Student: A tyrosine sits on one of the target's loops, right against the binder. What are these two proteins?

Tutor: The target is a DUF4926 domain-containing protein from Spirochaetota, possibly just one domain of it, and its partner is a 93-residue helical minibinder. All structures and outcomes here come from a model's predictions, with nothing measured experimentally.

Student: So we have the target: MKSYYIRTYSGSTDYLSILDETAEGFMVRIYRDQDGYEKIIDEYMPASLFESCIRTGYLLEIEKKAASASA

And the starting binder: SEEARDEALEALDEMVRSKSFDEDRLARALERALGGPVDREVVRFIRDVLESEPARSVEDAIALIFAAAIQIGDEAMRRLAIELSQAAEARRQ

In silico complex, binder last:
């Protein structure tokens, strides 16, 4: 399961996990830190929107040190 | 409506090209595409995000609107950004 850090404009820590990938887009789960409680949002992101979020720096891939360890 | 979303995309594209995001114009574009009023504090936040990270394309501007909507917890604006992304893709076809 691939996960991304979400850049916030308020200093909170949020992240996004990909639940399902299709040819047209991604089903994602967004984990928002809301005053110490985690709020979960499930959303569909068209592929072009997702790519733009990567390009603008809104999503930053969580670095993988050992890719084989995820198998 | 589809026409309202296309008009919003044209307004966004022009603001991106001019590198100028007027709060009133942004509010009108978002309200027309949404089909209802938008809180001016939300519009101002979105404008501030757009100005802090100058988009190079309308697609990048839409992504920044999406990001702003997630940050503030505005579900209607989040879904509007997705609809605008789909409309922008359709226009390029």
């Amino acid at each position: 399961m691939k996960s991304y850090y979400i850049r916030t404009y308020s200093g909170s820590t949020d992240y996004l996990s990909i639940l399902d990938e299709t040819a047209e887009g991604f089903m994602v789960r967004i984990y928002r830190d809301q005053d110490g409680y985690e709020k979960i949002i499930d959303e569909y992101m068209p592929a072009s929107l997702f790519e733009s979020c990567i390009r603008t720096g809104y999503l930053l891939e969580i670095e993988k040190k050992a890719a084989s360890a995820s198998a | 409506s589809e026409e309202a979303r296309d008009e919003a995309l044209e307004a966004l594209d022009e603001m991106v090209r001019s590198k100028s995001f007027d709060e009133d114009r942004l509010a009108r574009a978002l309200e027309r595409a949404l089909g209802g009023p938008v809180d001016r504090e939300v519009v101002r936040f979105i404008r501030d995000v757009l100005e802090s990270e100058p988009a190079r394309s309308v697609e990048d501007a839409i992504a920044l609107i999406f990001a702003a909507a997630i940050q503030i917890g505005d579900e209607a604006m989040r879904r509007l950004a997705i609809e605008l992304s789909q409309a922008a893709e359709a226009r390029r076809q």

Tutor: Yes, and that tyrosine is target Y9. The binder's fourth and fifth helices make most of the contacts. Every mutation is in the binder, and each variant is compared with the baseline, the best design so far.

Student: Take D60E. In helix 4, D60 forms a salt bridge with target R55 and touches T56. What does a longer acid do?

Tutor: Predicted binding is about the same, so the baseline stays. E60 keeps both contacts, suggesting that either length can reach the arginine.

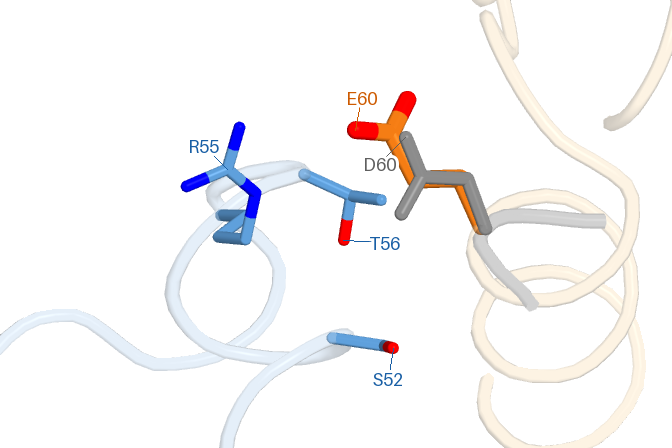
D60E near target S52, R55 and T56, with the old side chain gray, the new one orange and target residues blue. Here and below, any dashes link polar atoms that lie close in one sampled model; the text goes by what most predictions agree on, which may be fewer bonds.

Student: What about E53D+Q71D+S85A? Loop residue E53 pairs with target R7, Q71 hydrogen-bonds to target Y9, S10 and R32, and S85 to target S48.

Tutor: The set is computed to be neutral. D53 keeps the salt bridge, and D71 still bonds to the target loop but brings its charge near target D14. A85 trades its hydrogen bond for contact with target L49, while binder E89 picks up S48. Gains and losses may cancel.

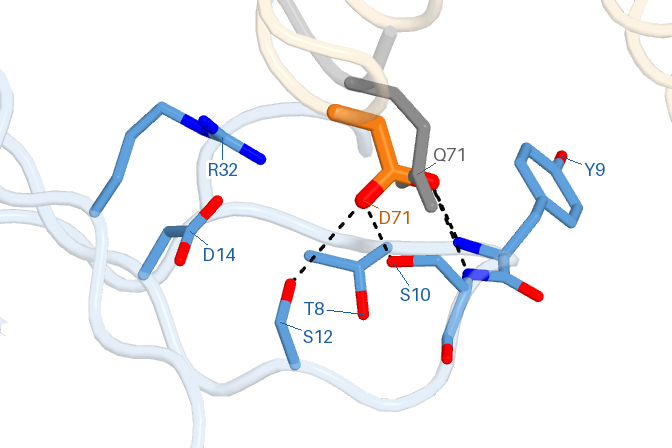
Q71D beside target T8, Y9, S10, S12, D14 and R32.

Student: And A63S+A67L, in helix 4? A63 lies against target S52 and C53, and A67 against target Y58.

Tutor: By the model, it is about as likely to bind. S63 adds a hydrogen bond to S52, and L67 reaches C53 as well as Y58. Binder F66 loses touch with Y58, however, which may offset those additions.

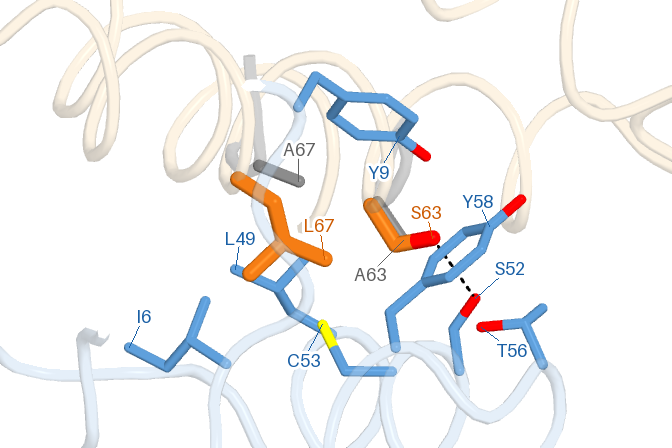
A63S+A67L among target I6, Y9, L49, S52, C53, T56 and Y58.

Student: In V49Y+I82V, one side chain grows and one shrinks. V49, in helix 3, touches target Y9, and I82, in helix 5, touches target E43 and P46.

Tutor: Predicted binding hardly changes. Both replacements keep the same partners, so these surfaces seem to allow some variation in size.

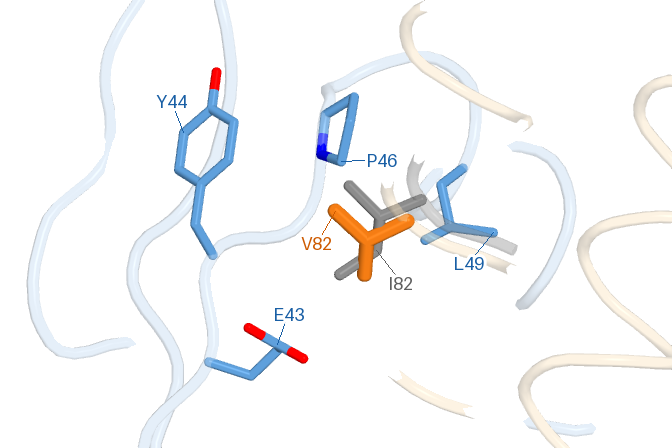
I82V next to target E43, Y44, P46 and L49.

Student: A4D changes a helix 1 residue with no lasting target contact. Does it matter?

Tutor: It is computed to make no real difference. D4 also stays clear of the target, and the starting design remains the baseline.

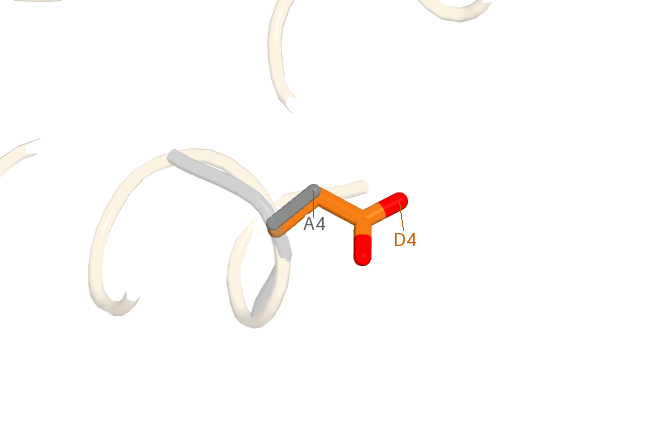
A4D, with no target residue near enough to be drawn.

Student: Then V38I+F66W+A67D. V38 is in a loop off the interface, F66 rests on target M45, L49 and Y58, and A67 on Y58.

Tutor: Predicted binding is stronger, and this becomes the baseline. W66 contacts target I6, M45, L49, C53 and L59, and hydrogen-bonds to target E43. Tryptophan offers a broader ring plus an NH donor, which plausibly suits a hydrophobic pocket with an acid beside it. D67 stays on Y58, now joined by binder A63 and L64, and I38 makes no steady contact. With all three changed together, the credit can't be assigned.

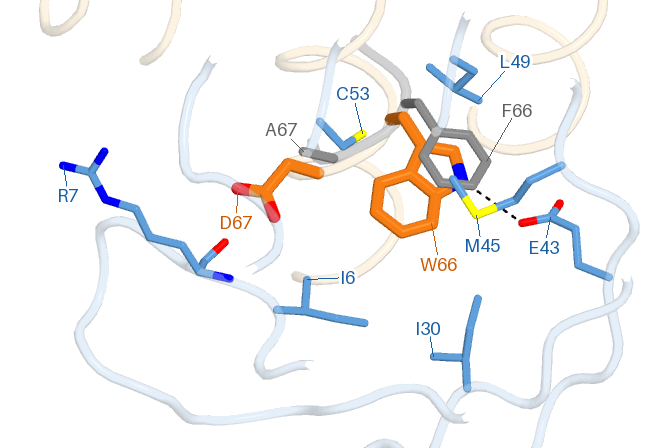
F66W+A67D with target I6, R7, I30, E43, M45, L49 and C53.

Student: What of G36R? That loop glycine has no regular partner on the target.

Tutor: The variant is more likely to bind, by the model, and is carried forward. R36 has no regular partner either, so the contacts don't explain the gain.

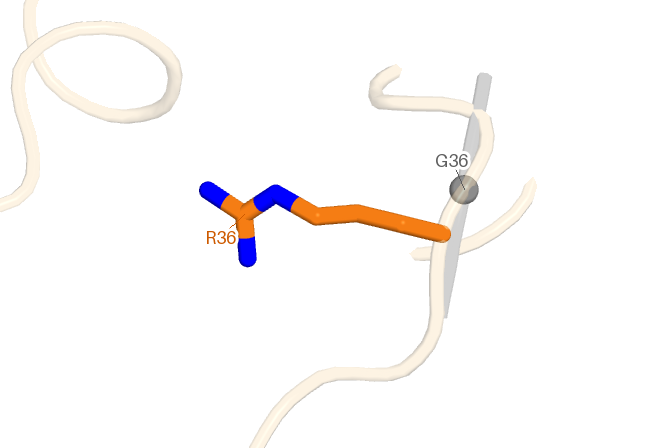
G36R, with the old binder laid onto the new pose and no target residue close enough to show.

Student: How about E59D+D67N? In helix 4, E59 only grazes target S48, L49 and S52, while D67 touches target Y58.

Tutor: The pair is computed to be favorable and joins the baseline. D59 remains peripheral. N67 keeps Y58, adds target T8 and hydrogen-bonds to the backbone of target R7. Its amide can donate to a backbone carbonyl, as a charged aspartate cannot, which may contribute. Meanwhile, binder E53 leaves R7 and hydrogen-bonds to target Y9.

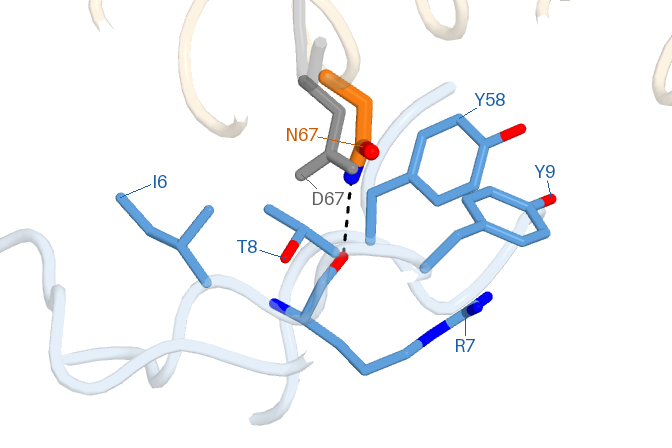
D67N beside target I6, R7, T8, Y9 and Y58.

Student: Consider G73A+I82N+E89Y. Loop residue G73 brushes target R32. In helix 5, I82 covers target E43, M45 and P46, and E89 hydrogen-bonds to target S48.

Tutor: Predicted binding is much weaker, so the baseline holds. A73 still just brushes R32. N82 bonds to E43 and the backbone of target Y44 but loses M45, and Y89 hardly reaches S48. Binder F45, V49 and E53 also lose packing against target Y9. The new hydrogen bonds apparently cannot repay those losses.

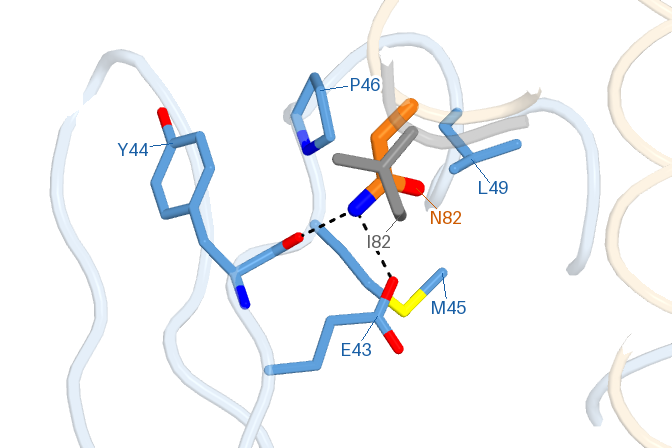
I82N near target E43, Y44, M45, P46 and L49.

Student: And E53D+L64K+N67D? E53 bonds to target Y9, L64 leans on target Y58, and N67 has that backbone bond to target R7.

Tutor: This is computed to be strongly unfavorable. D53 has no steady contact, and D67 keeps only Y58, though K64 gains a hydrogen bond to that tyrosine. Both aspartates appeared earlier without evident harm, but here they remove bonds to the target loop that the baseline has since acquired, a likely cost.

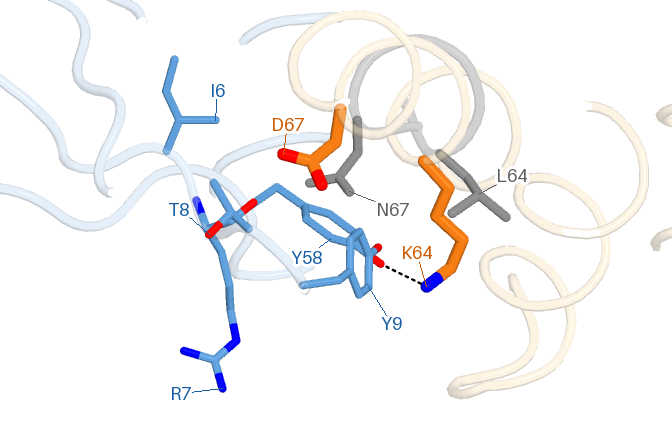
N67D and L64K with target I6, R7, T8, Y9 and Y58.

Student: E53M+R78V+E89Y replaces charged residues. E53 holds target Y9 and E89 holds target S48, while R78, in helix 5, lies on target I41 and forms a salt bridge with E43.

Tutor: By the model, it is less likely to bind. M53 only skims target Y58, V78 loses steady contact, and Y89 scarcely meets S48. Polar links vanish at each position, and any could be responsible.

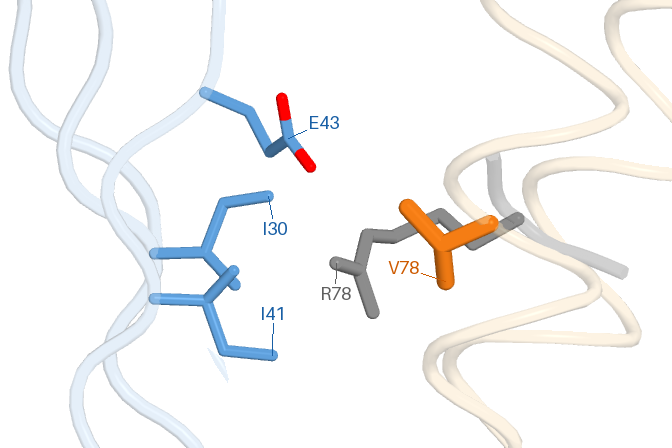
R78V near target I30, I41 and E43.

Student: What happens with F45W+A63L+R78V? Binder F45, in helix 3, touches target Y9, A63 sits against target S52 and Y58, and R78 pairs with target E43.

Tutor: Predicted binding falls sharply. W45 keeps Y9 and L63 adds target T56, but V78 has no salt bridge, and binder V49 and E53 lose Y9. The added bulk may shift the fit, compounding the missing charge pair.

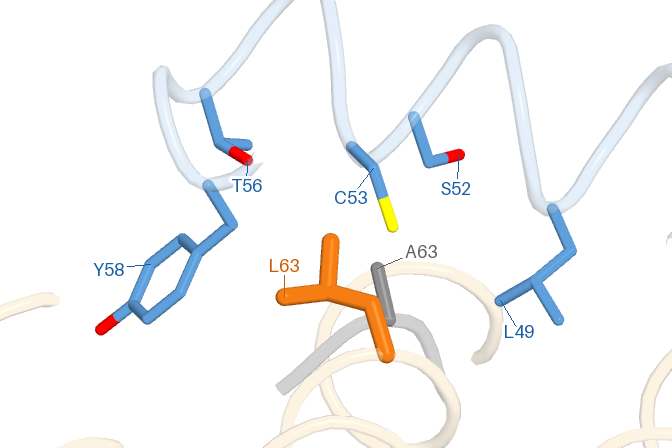
A63L among target L49, S52, C53, T56 and Y58.

Student: E53Q+R56K looks chemically mild. E53 bonds to target Y9, and binder R56, in a loop, lies against the similarly charged target R55.

Tutor: It is computed to be unfavorable. K56 retains that contact and the like-charge pairing, whereas Q53 leaves Y9 and only grazes target R7 and Y58. That points tentatively to position 53, where a carboxylate may accept the tyrosine's hydrogen bond better than an amide.

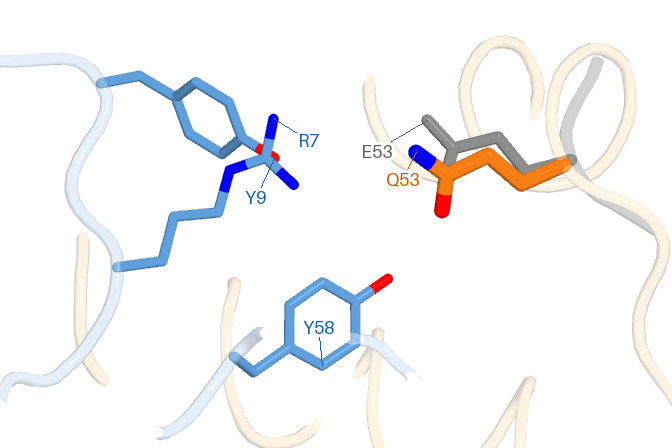
E53Q beside target R7, Y9 and Y58.

Student: And Q71R alone? Q71, in helix 4, touches target T8 and S10 and hydrogen-bonds to the backbone of Y9 and S10.

Tutor: Predicted binding is weaker. R71 keeps T8 and makes a backbone hydrogen bond with target R32, but the bonds to Y9 and S10 disappear. Glutamine, and the earlier aspartate, can accept hydrogen bonds from backbone NH groups. Arginine's side chain cannot, which probably explains the drop.

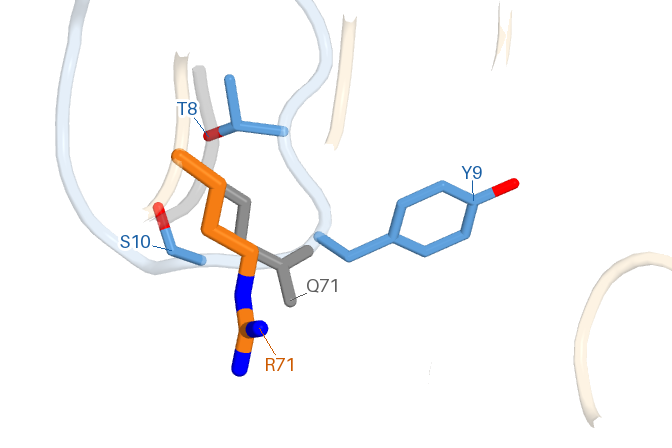
Q71R next to target T8, Y9 and S10.

Student: E53A+D59S+E89D shortens side chains. E53 bonds to target Y9, D59 grazes target S48 and S52, and E89 bonds to both the side chain and backbone of S48.

Tutor: The model makes it less likely to bind. A53 loses Y9, S59 stays marginal, and D89 still bonds to S48 but no longer to its backbone. Lost reach at 53 and 89 is a reasonable explanation.

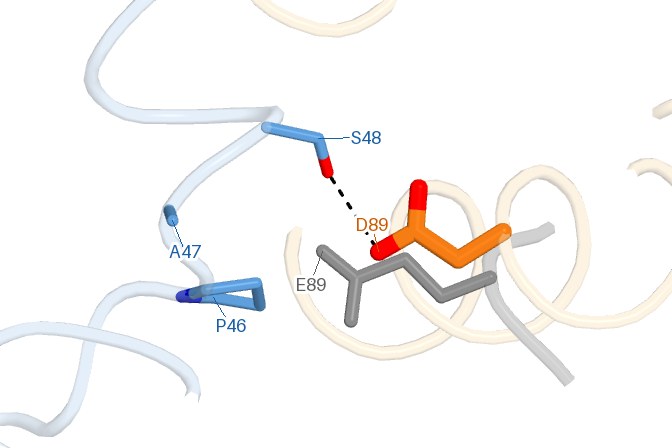
E89D near target P46, A47 and S48.

Student: What about V49L+W66F+Q86L? Binder V49 touches target Y9 and Q86 touches target P46. W66 contacts target I6, L16, M45, L49 and C53, and bonds to E43.

Tutor: The combination is computed to be highly unfavorable. Both leucines keep their partners, but F66 retains only target M45 and L49 and cannot hydrogen-bond to E43. An underfilled pocket is the likeliest cause, consistent with the earlier gain, although no variant changes position 66 alone.

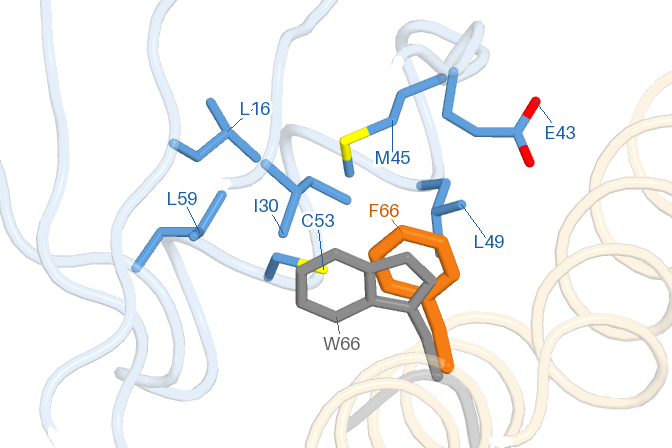
W66F among target L16, I30, E43, M45, L49, C53 and L59.

Student: Take Q71A+R78K+R92K. Q71 bonds to the target loop's backbone, R78 meets target I41 and E43, and R92, in helix 5, brushes target S48.

Tutor: Weaker binding is predicted. A71 touches target T8 and Y9 without hydrogen bonds, and binder V49 and E53 lose Y9. K78 preserves the salt bridge but gives up I41, while K92 has no steady contact. As with Q71R, a looser hold on the loop may be to blame.

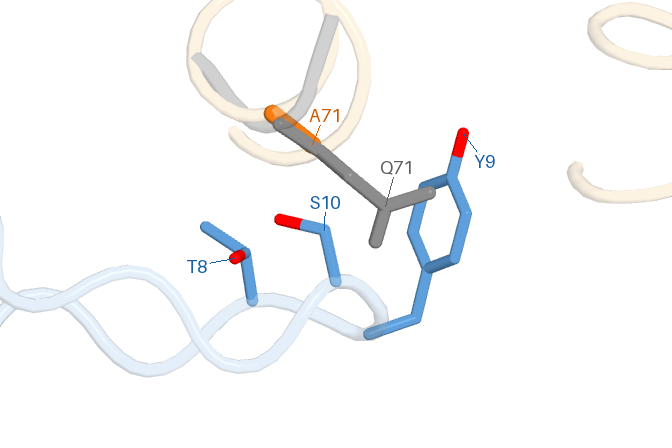
Q71A beside target T8, Y9 and S10.

Student: And V49F+S85A+E89D? Binder V49 touches target Y9, S85 rests on target P46 and L49, and both S85 and E89 hydrogen-bond to target S48.

Tutor: This variant is less likely to bind, by the model. F49 swaps Y9 for target Y58, and binder E53 loses Y9 too. A85 makes only faint contacts, and D89 misses the S48 backbone. S85A caused no evident harm in an earlier combination, where E89 took over S48, so weakening both may matter.

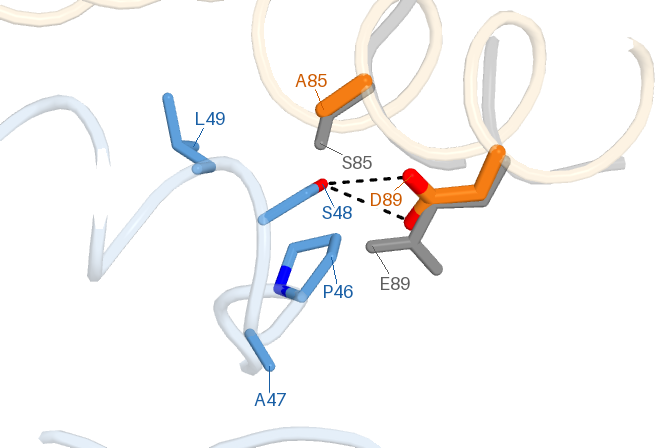
S85A+E89D near target P46, A47, S48 and L49.

Student: Which design comes out best overall?

Tutor: The one carrying G36R+V38I+E59D+F66W+A67N. Its predicted binding is much stronger than the starting design's, with a confidently modelled interface: SEEARDEALEALDEMVRSKSFDEDRLARALERALGRPIDREVVRFIRDVLESEPARSVDDAIALIWNAAIQIGDEAMRRLAIELSQAAEARRQ

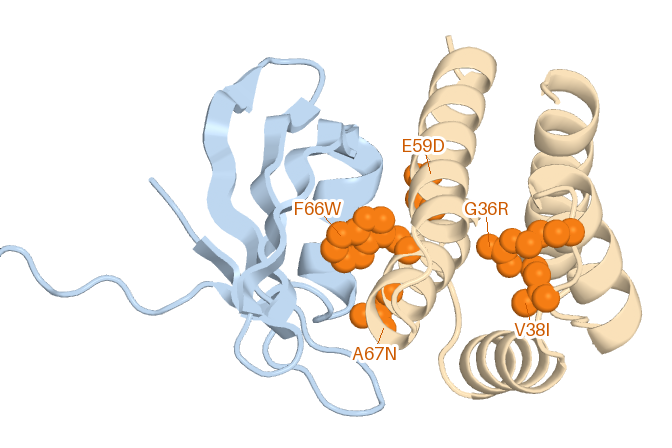
The final complex, with the target pale blue, the binder pale orange and side chains that differ from the start as orange spheres.

Student: So what does this target want from a binder?

Tutor: The predictions favor tryptophan at binder position 66, filling the hydrophobic pocket around target M45 and L49 and bonding to E43. Along the target loop from R7 to S10, they favor well-placed hydrogen bonds: asparagine at 67, glutamine at 71 and glutamate at 53, with F45 and V49 resting on Y9. A small residue at 63 and leucine at 64 cover target Y58, and an acid at 60 meets target R55. In helix 5, they favor arginine at 78 for target E43, a branched hydrophobic residue at 82, and serine at 85 with glutamate at 89 for target S48.

They argue against arginine at 71 and, less directly because the mutations come in groups, against shrinking 66, removing the charge at 78, or replacing E53 or E89. Above all, they disfavor gaining a new contact at the expense of the pocket or the Y9 loop.